# Designing a minibinder against a Methanocella glutamine amidotransferase domain-containing protein

Target sequence: MTDASFISDRGNVFEAAFNEFGYTCQKIVPQAFGSPFCQPSKLLIVPSGFADPKYYKVLPALKRNKEKIAEFIKNGGIVLAFGAMLDDYEYDWLPMKLKYNMQFKTRNVRLIKPDSPAALLLEPGEKDCDGYFTEHDGETIMTLDDGRPVLVHKQYGKGHIIAASLHEYPSKKFIDWACSKERESLTI

Starting binder sequence: MRNSPEKIRELEEFEERYEETMRKFREERDELIEKGNDNASLILPVENKMQRLKFDMRRYYRRLQ

Folding the sequences together gives this model.
Amino acid sequence: MTDASFISDRGNVFEAAFNEFGYTCQKIVPQAFGSPFCQPSKLLIVPSGFADPKYYKVLPALKRNKEKIAEFIKNGGIVLAFGAMLDDYEYDWLPMKLKYNMQFKTRNVRLIKPDSPAALLLEPGEKDCDGYFTEHDGETIMTLDDGRPVLVHKQYGKGHIIAASLHEYPSKKFIDWACSKERESLTI
Amino acid sequence: MRNSPEKIRELEEFEERYEETMRKFREERDELIEKGNDNASLILPVENKMQRLKFDMRRYYRRLQ
Repeated sequence: MTDASFISDRGNVFEAAFNEFGYTCQKIVPQAFGSPFCQPSKLLIVPSGFADPKYYKVLPALKRNKEKIAEFIKNGGIVLAFGAMLDDYEYDWLPMKLKYNMQFKTRNVRLIKPDSPAALLLEPGEKDCDGYFTEHDGETIMTLDDGRPVLVHKQYGKGHIIAASLHEYPSKKFIDWACSKERESLTI
Repeated sequence: MRNSPEKIRELEEFEERYEETMRKFREERDELIEKGNDNASLILPVENKMQRLKFDMRRYYRRLQ
């Protein structure tokens, strides 16, 4: 059993961040994603830049397993998906409408919906943004100063989809919520 | 833990180095973008250094407490 999973064919800094707060985080290589060799978890993290094949090899595994991802969320799992870092991108492996444009810039971020669990992810203010969302069917939780969404939340069944076009670590408050002992660890 | 002047100076010096290093990384990223080198394979190595520095700073503060 693990608290969190991180899909990556590269290094993993999230393990140290989760271990700092007493949580476990397994790295899942793309070849093992969706297989019975992966331990159940409460939270799946998809890294910034996941869609650029020059950097990551994870996107085909996400697409191949989109039905398993949807089932994980429907049964109470949480997906934290960071920015694709590929321009004019659609997250077609998530059970939501979500479109993204890439734009790397340090920008001020405003909190719009403080009562959302996604608001726990990080504090508003100056953030290193990798883009913004151009279309979605969820809730906008945080925006740039000009109103462009950078943090989006959709509940799907019993679970949550949280998408962030921000290159920032999750806060302790978010990790405590997402990996709480009351949550069931689920297979993908 | 704010008990000694030496610890306060150490913290201030660490914060100054953090801010200067972060500024340099952001300048490096912005220069790549200005030259048209704005795909993830070129930008992410710089942004990952920034992210790691943020993590190290968070750990440093916690260990002082």

All structures and binding effects here are computed estimates that would need confirming by experiment.

## The start and middle of the second helix

Trial 1. Binder A40 lies against target D52 and M85, with a backbone hydrogen bond to D52. Does A40V reduce affinity relative to the starting design, our baseline?

Result: No, predicted affinity stays about level, and the baseline stands. Valine reaches target M102 and F104 but loses the hydrogen bond, perhaps an even trade.

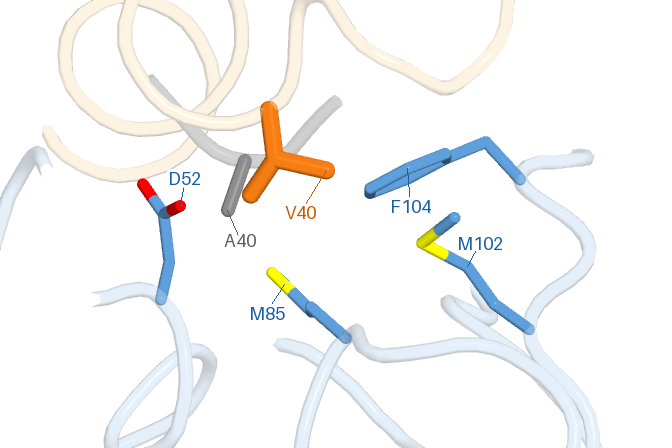
A40V, with the old side chain gray, the new one orange, and target D52, M85, M102 and F104 blue. In every panel, a dashed line is a polar contact in that particular model; the text goes by what most predictions agree on, which may be fewer bonds.

Trial 2. Binder L44 touches target S48, Y55 and M85, while binder E47 and Q51 hydrogen-bond to target H167. With L44N/E47M/Q51M, would binding remain the same?

Result: No, it is predicted to increase, and this becomes the baseline. N44 hydrogen-bonds to the backbone of target S48. Both methionines meet target H167, with M47 also reaching D128 and M51 touching E168 and Y169. Flexible nonpolar chains may suit the histidine ring, though no single replacement can take the credit.

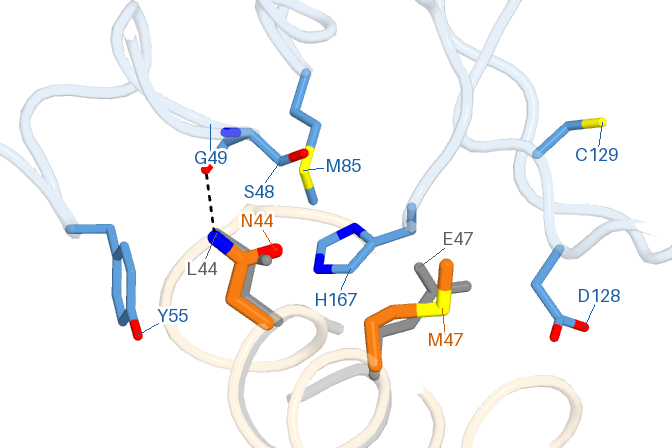
L44N and E47M beside target S48, Y55, M85, D128 and H167.

Trial 3. Binder A40 now touches target Y55 as well as D52 and M85. Does A40V lose or gain affinity in this setting?

Result: Neither, by prediction, so alanine stays. Valine again reaches target M102 and F104, which may offset leaving D52 and Y55.

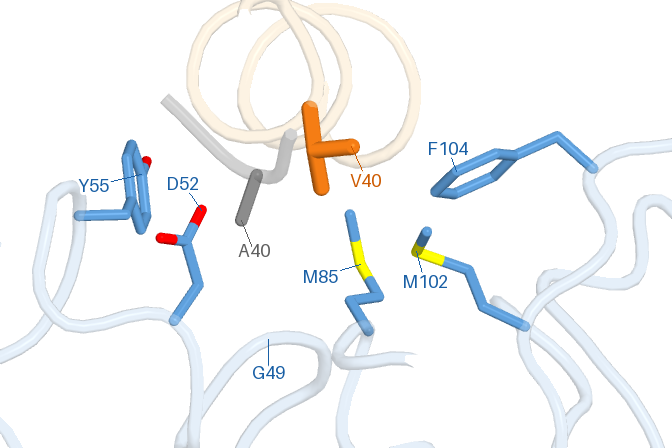
A40V among target D52, Y55, M85, M102 and F104.

Trial 4. Binder R29 touches target K105, hydrogen-bonds to T106 and pairs with D128. Binder I33 rests on target F104, and binder N44 bonds to target S48. Is R29N/I33M/N44A likely to hurt the interaction?

Result: Yes, modelled binding weakens, and the baseline holds. N29 and M33 touch only target F104, while A44 loses the bond to S48. The missing salt bridge and hydrogen bonds are plausible causes.

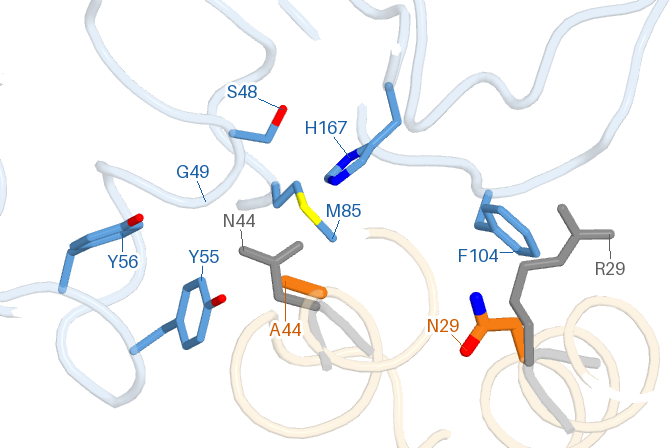
N44A and R29N with target S48, Y55, M85 and F104.

Trial 5. Binder M51 lies across target H167, E168 and Y169. Would M51D be a gain or a loss for binding?

Result: A large predicted loss, so methionine stays. Aspartate hydrogen-bonds to target H167 but leaves the other two. Shedding water and holding a negative charge near target E168 probably cost more than that bond returns.

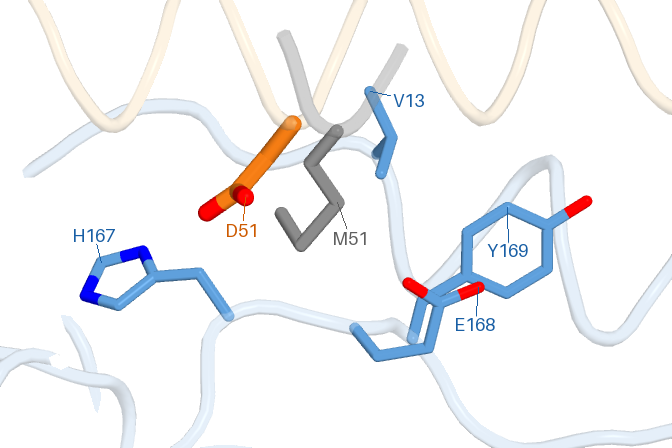
M51D beside target V13, H167, E168 and Y169.

## Along the second helix and its connecting loop

Trial 6. In the baseline, binder R58 only grazes target Y169. Does R58D reduce affinity?

Result: No, it raises predicted affinity and joins the baseline. Aspartate sits against target Y169 and hydrogen-bonds to it, suggesting that a short acceptor suits this tyrosine. Elsewhere, binder M51 gains target V13 and F14, and binder N39 meets target K54.

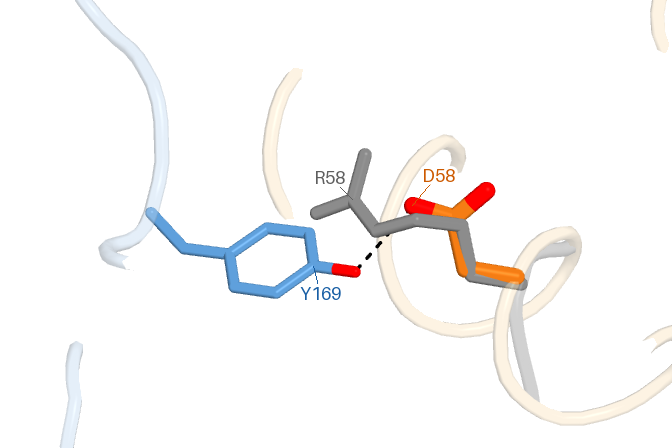
R58D beside target Y169.

Trial 7. Binder N39, in the loop, leans on target K54. If N39Q were the only difference, would binding remain the same?

Result: No, it is predicted to fall sharply, and N39 stays. The variant cannot be placed reliably on the target, so contacts cannot explain why one extra methylene matters.

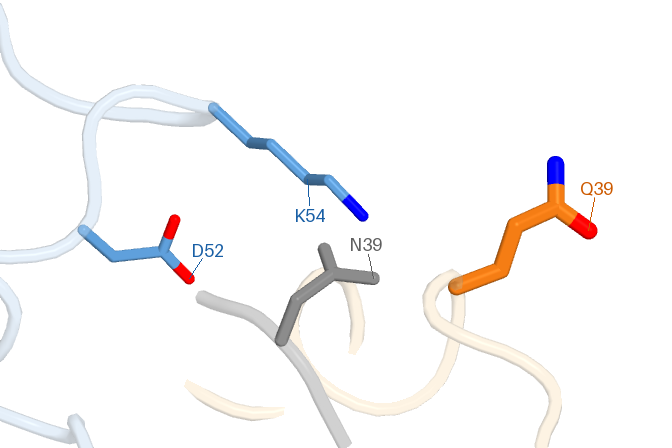
N39Q overlaid on the baseline's pose, near target D52 and K54.

Trial 8. Binder M50 touches target D128, whereas binder P45 and M57 make no lasting contact. Does P45E/M50I/M57I lose or gain affinity?

Result: Neither, as computed, and the baseline is kept. E45 brushes target Y55, I50 skims target D128, and I57 remains unengaged. These positions appear peripheral.

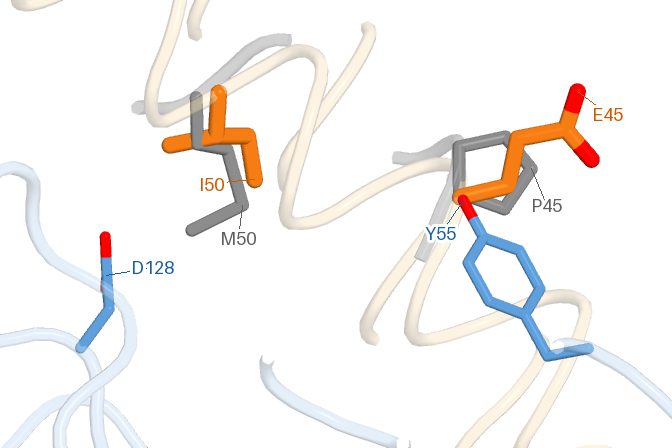
M50I and P45E with target D128 and Y55.

Trial 9. Binder A40 sits by target D52, Y55 and M85, and binder M50 by target D128. Binder F55 covers target A17, E20, F21 and Y169. Is A40S/M50L/F55D likely to hurt the interaction?

Result: Yes, severely in the prediction, so it is dropped. S40 and L50 keep most of the old contacts, but D55 scarcely reaches target A17 and Y169. Swapping a ring for a charge on this largely nonpolar patch is the likeliest cause, though it is not tested alone.

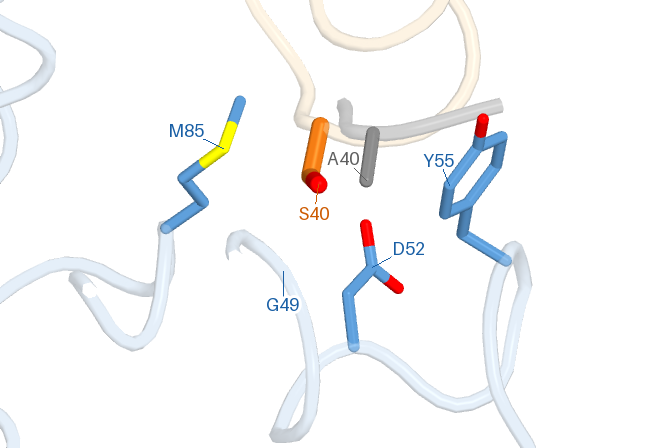
A40S among target G49, D52, Y55 and M85.

Trial 10. Binder S41 touches target K54, and binder M51 fits among target V13, F14, H167, E168 and Y169. Binder R62 pairs with target E20 and touches F21. Would S41N/M51F/R62I be a gain or a loss?

Result: A large computed loss, leaving the baseline in place. N41 and F51 keep the same partners, while I62 retains only target F21. The lost salt bridge, a rigid ring at position 51, or both may be responsible.

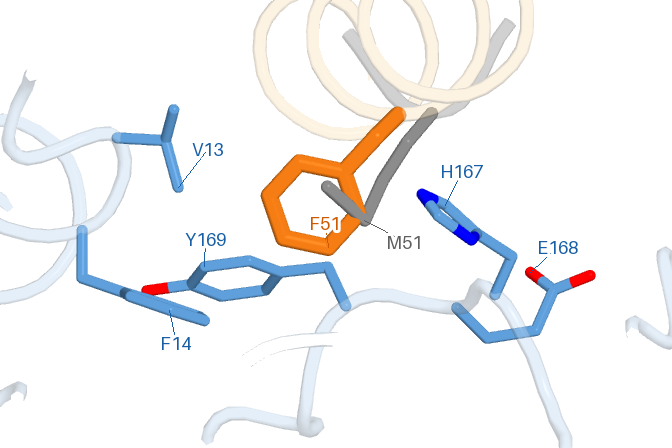
M51F among target V13, F14, H167, E168 and Y169.

## The first helix and the neighbouring interface

Trial 11. The binder's own E20 has no consistent contact with the target. Does E20K reduce affinity?

Result: No, expected affinity is about the same, and the baseline stands. Lysine finds no partner either, which probably explains why reversing the charge matters little.

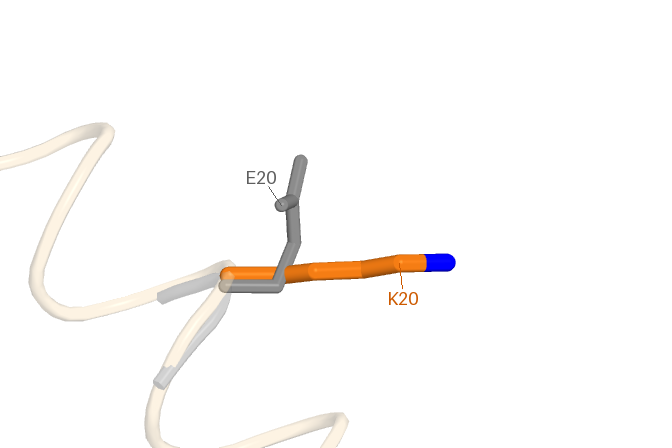
Binder replacement E20K, with no target residue near enough to draw.

Trial 12. Binder N44 hydrogen-bonds to the backbone of target S48 and touches Y55 and M85. With N44F alone, would binding remain the same?

Result: No, it is predicted to decrease, so asparagine stays. The ring adds target G49 and H167 but cannot make the hydrogen bond. Leucine and alanine also lack that bond, suggesting that this site values it above bulk.

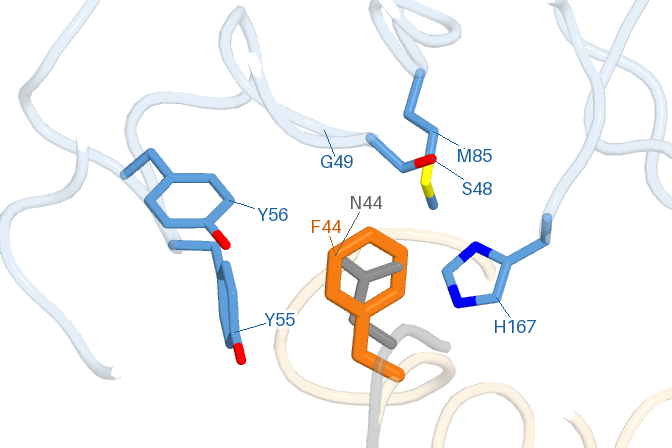
N44F among target S48, G49, Y55, M85 and H167.

Trial 13. Binder R29 bonds to target T106 and D128, binder M47 touches target F104, D128 and H167, and binder R59 meets target E20. Does R29Y/M47F/R59H lose or gain affinity?

Result: It loses much of its predicted affinity and is set aside. No trustworthy bound arrangement emerges, so blaming a lost salt bridge or crowding by the rings remains conjecture.

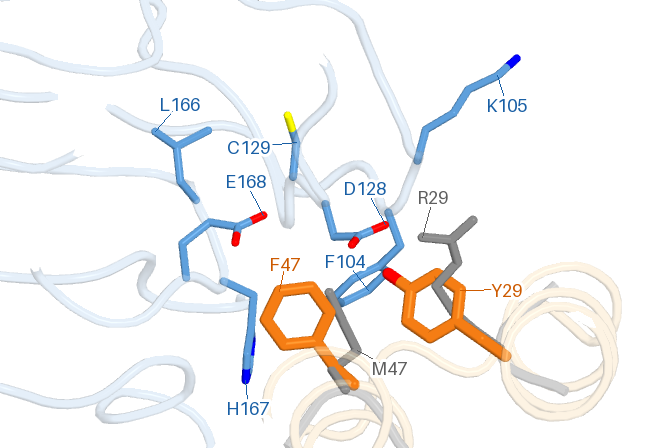
M47F and R29Y overlaid on the baseline's pose, near target F104, K105, D128 and H167.

Trial 14. Binder I33, D38 and M47 all touch target F104, and M47 also reaches target D128 and H167. Is I33L/D38E/M47F likely to hurt the interaction?

Result: Yes, modelled binding drops steeply, and the baseline holds. L33 keeps target F104, E38 only grazes target M102 and F104, and F47 loses target D128. Both variants with F47 fare badly, hinting that a ring fits poorly, although neither isolates it.

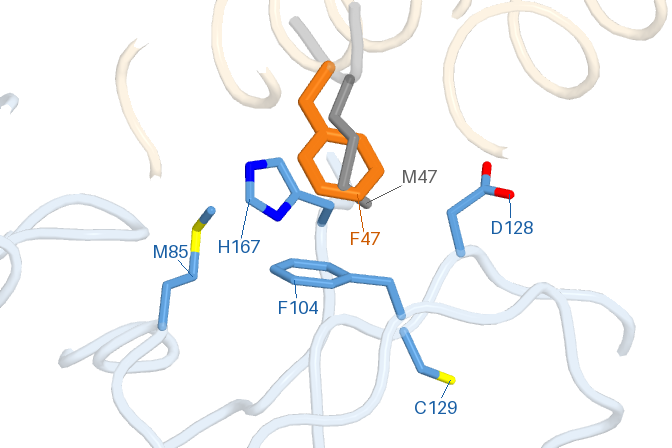
M47F among target M85, F104, D128 and H167.

Trial 15. Binder I33 rests on target F104. Would I33L alone be a gain or a loss?

Result: A predicted loss, milder than with all three replacements, and isoleucine stays. Leucine still touches target F104, but binder I43 loses target M85 and binder M51 loses target F14. The different branching may shift how the helices sit.

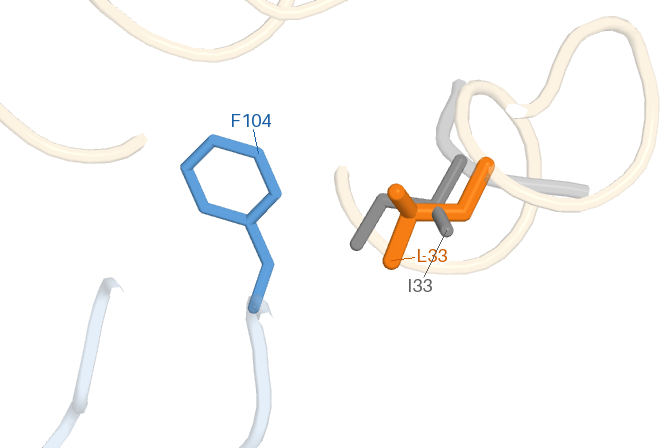
I33L beside target F104.

Trial 16. Binder R29 and R63 form salt bridges with target D128 and E20 respectively, and binder D58 hydrogen-bonds to target Y169. Does R29Q/D58N/R63Y reduce affinity?

Result: Yes, computed affinity falls greatly, so the baseline is kept. Q29 merely brushes target F104, while N58 and Y63 find no stable partner. Removing several polar anchors together probably explains the drop.

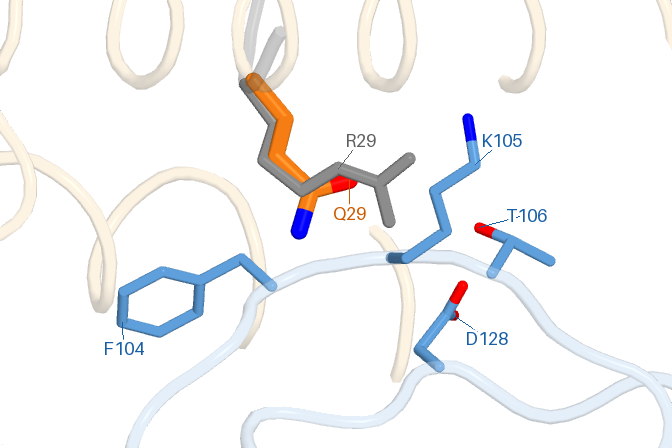
R29Q near target F104, K105, T106 and D128.

Trial 17. Binder I43 touches target M85 and F104. If I43L were the only difference, would binding remain the same?

Result: Yes, roughly, by prediction, and I43 stays. Leucine keeps only target F104, which may be enough here.

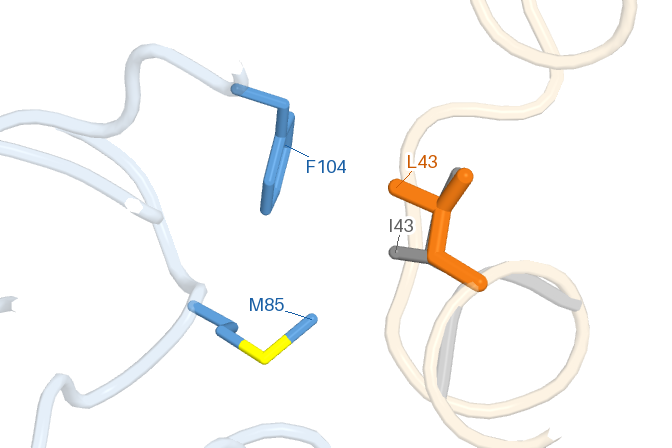
I43L beside target M85 and F104.

Trial 18. Binder R26 hydrogen-bonds to target T106 and forms salt bridges with E126 and D128. Does R26P lose or gain affinity?

Result: It is predicted to lose heavily and is dropped. Proline keeps none of these contacts and, lacking a backbone amide hydrogen, may also distort the helix.

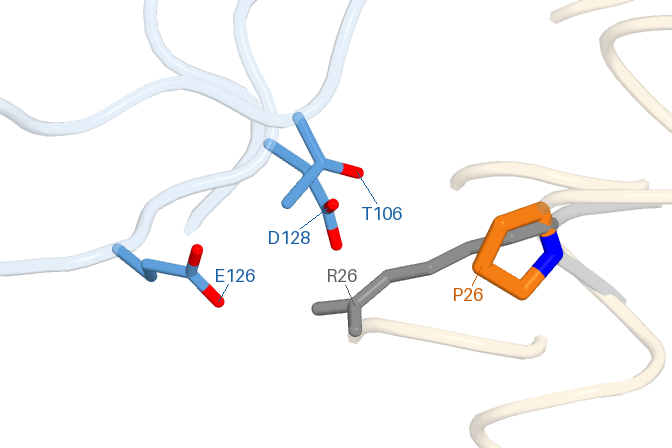
R26P near target T106, E126 and D128.

## The whole interface

The best design carries L44N/E47M/Q51M/R58D and is predicted to bind far better than the start.

Final sequence: MRNSPEKIRELEEFEERYEETMRKFREERDELIEKGNDNASLINPVMNKMMRLKFDMDRYYRRLQ

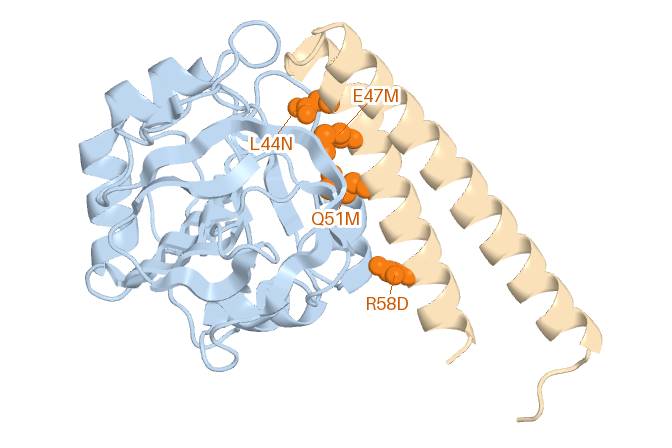
The final complex, with the target pale blue, the binder pale orange and the replaced side chains as orange spheres.

On the binder's first helix, the predictions favor arginines at 26 and 29, facing the acidic patch around target D128, and isoleucine at 33 against target F104. On the second, they favor asparagine at 44 for the backbone of target S48, flexible methionines at 47 and 51 around target H167, and aspartate at 58 for target Y169. Combined replacements also suggest keeping an aromatic ring at binder position 55 and arginines at 62 and 63 near target E20.

The predictions disfavor proline at binder position 26, leucine at 33, glutamine at 39, phenylalanine at 44 and aspartate at 51, and less certainly rings at 47 and 51. They reward well-placed polar groups around a snug nonpolar centre more than simply touching more of the target.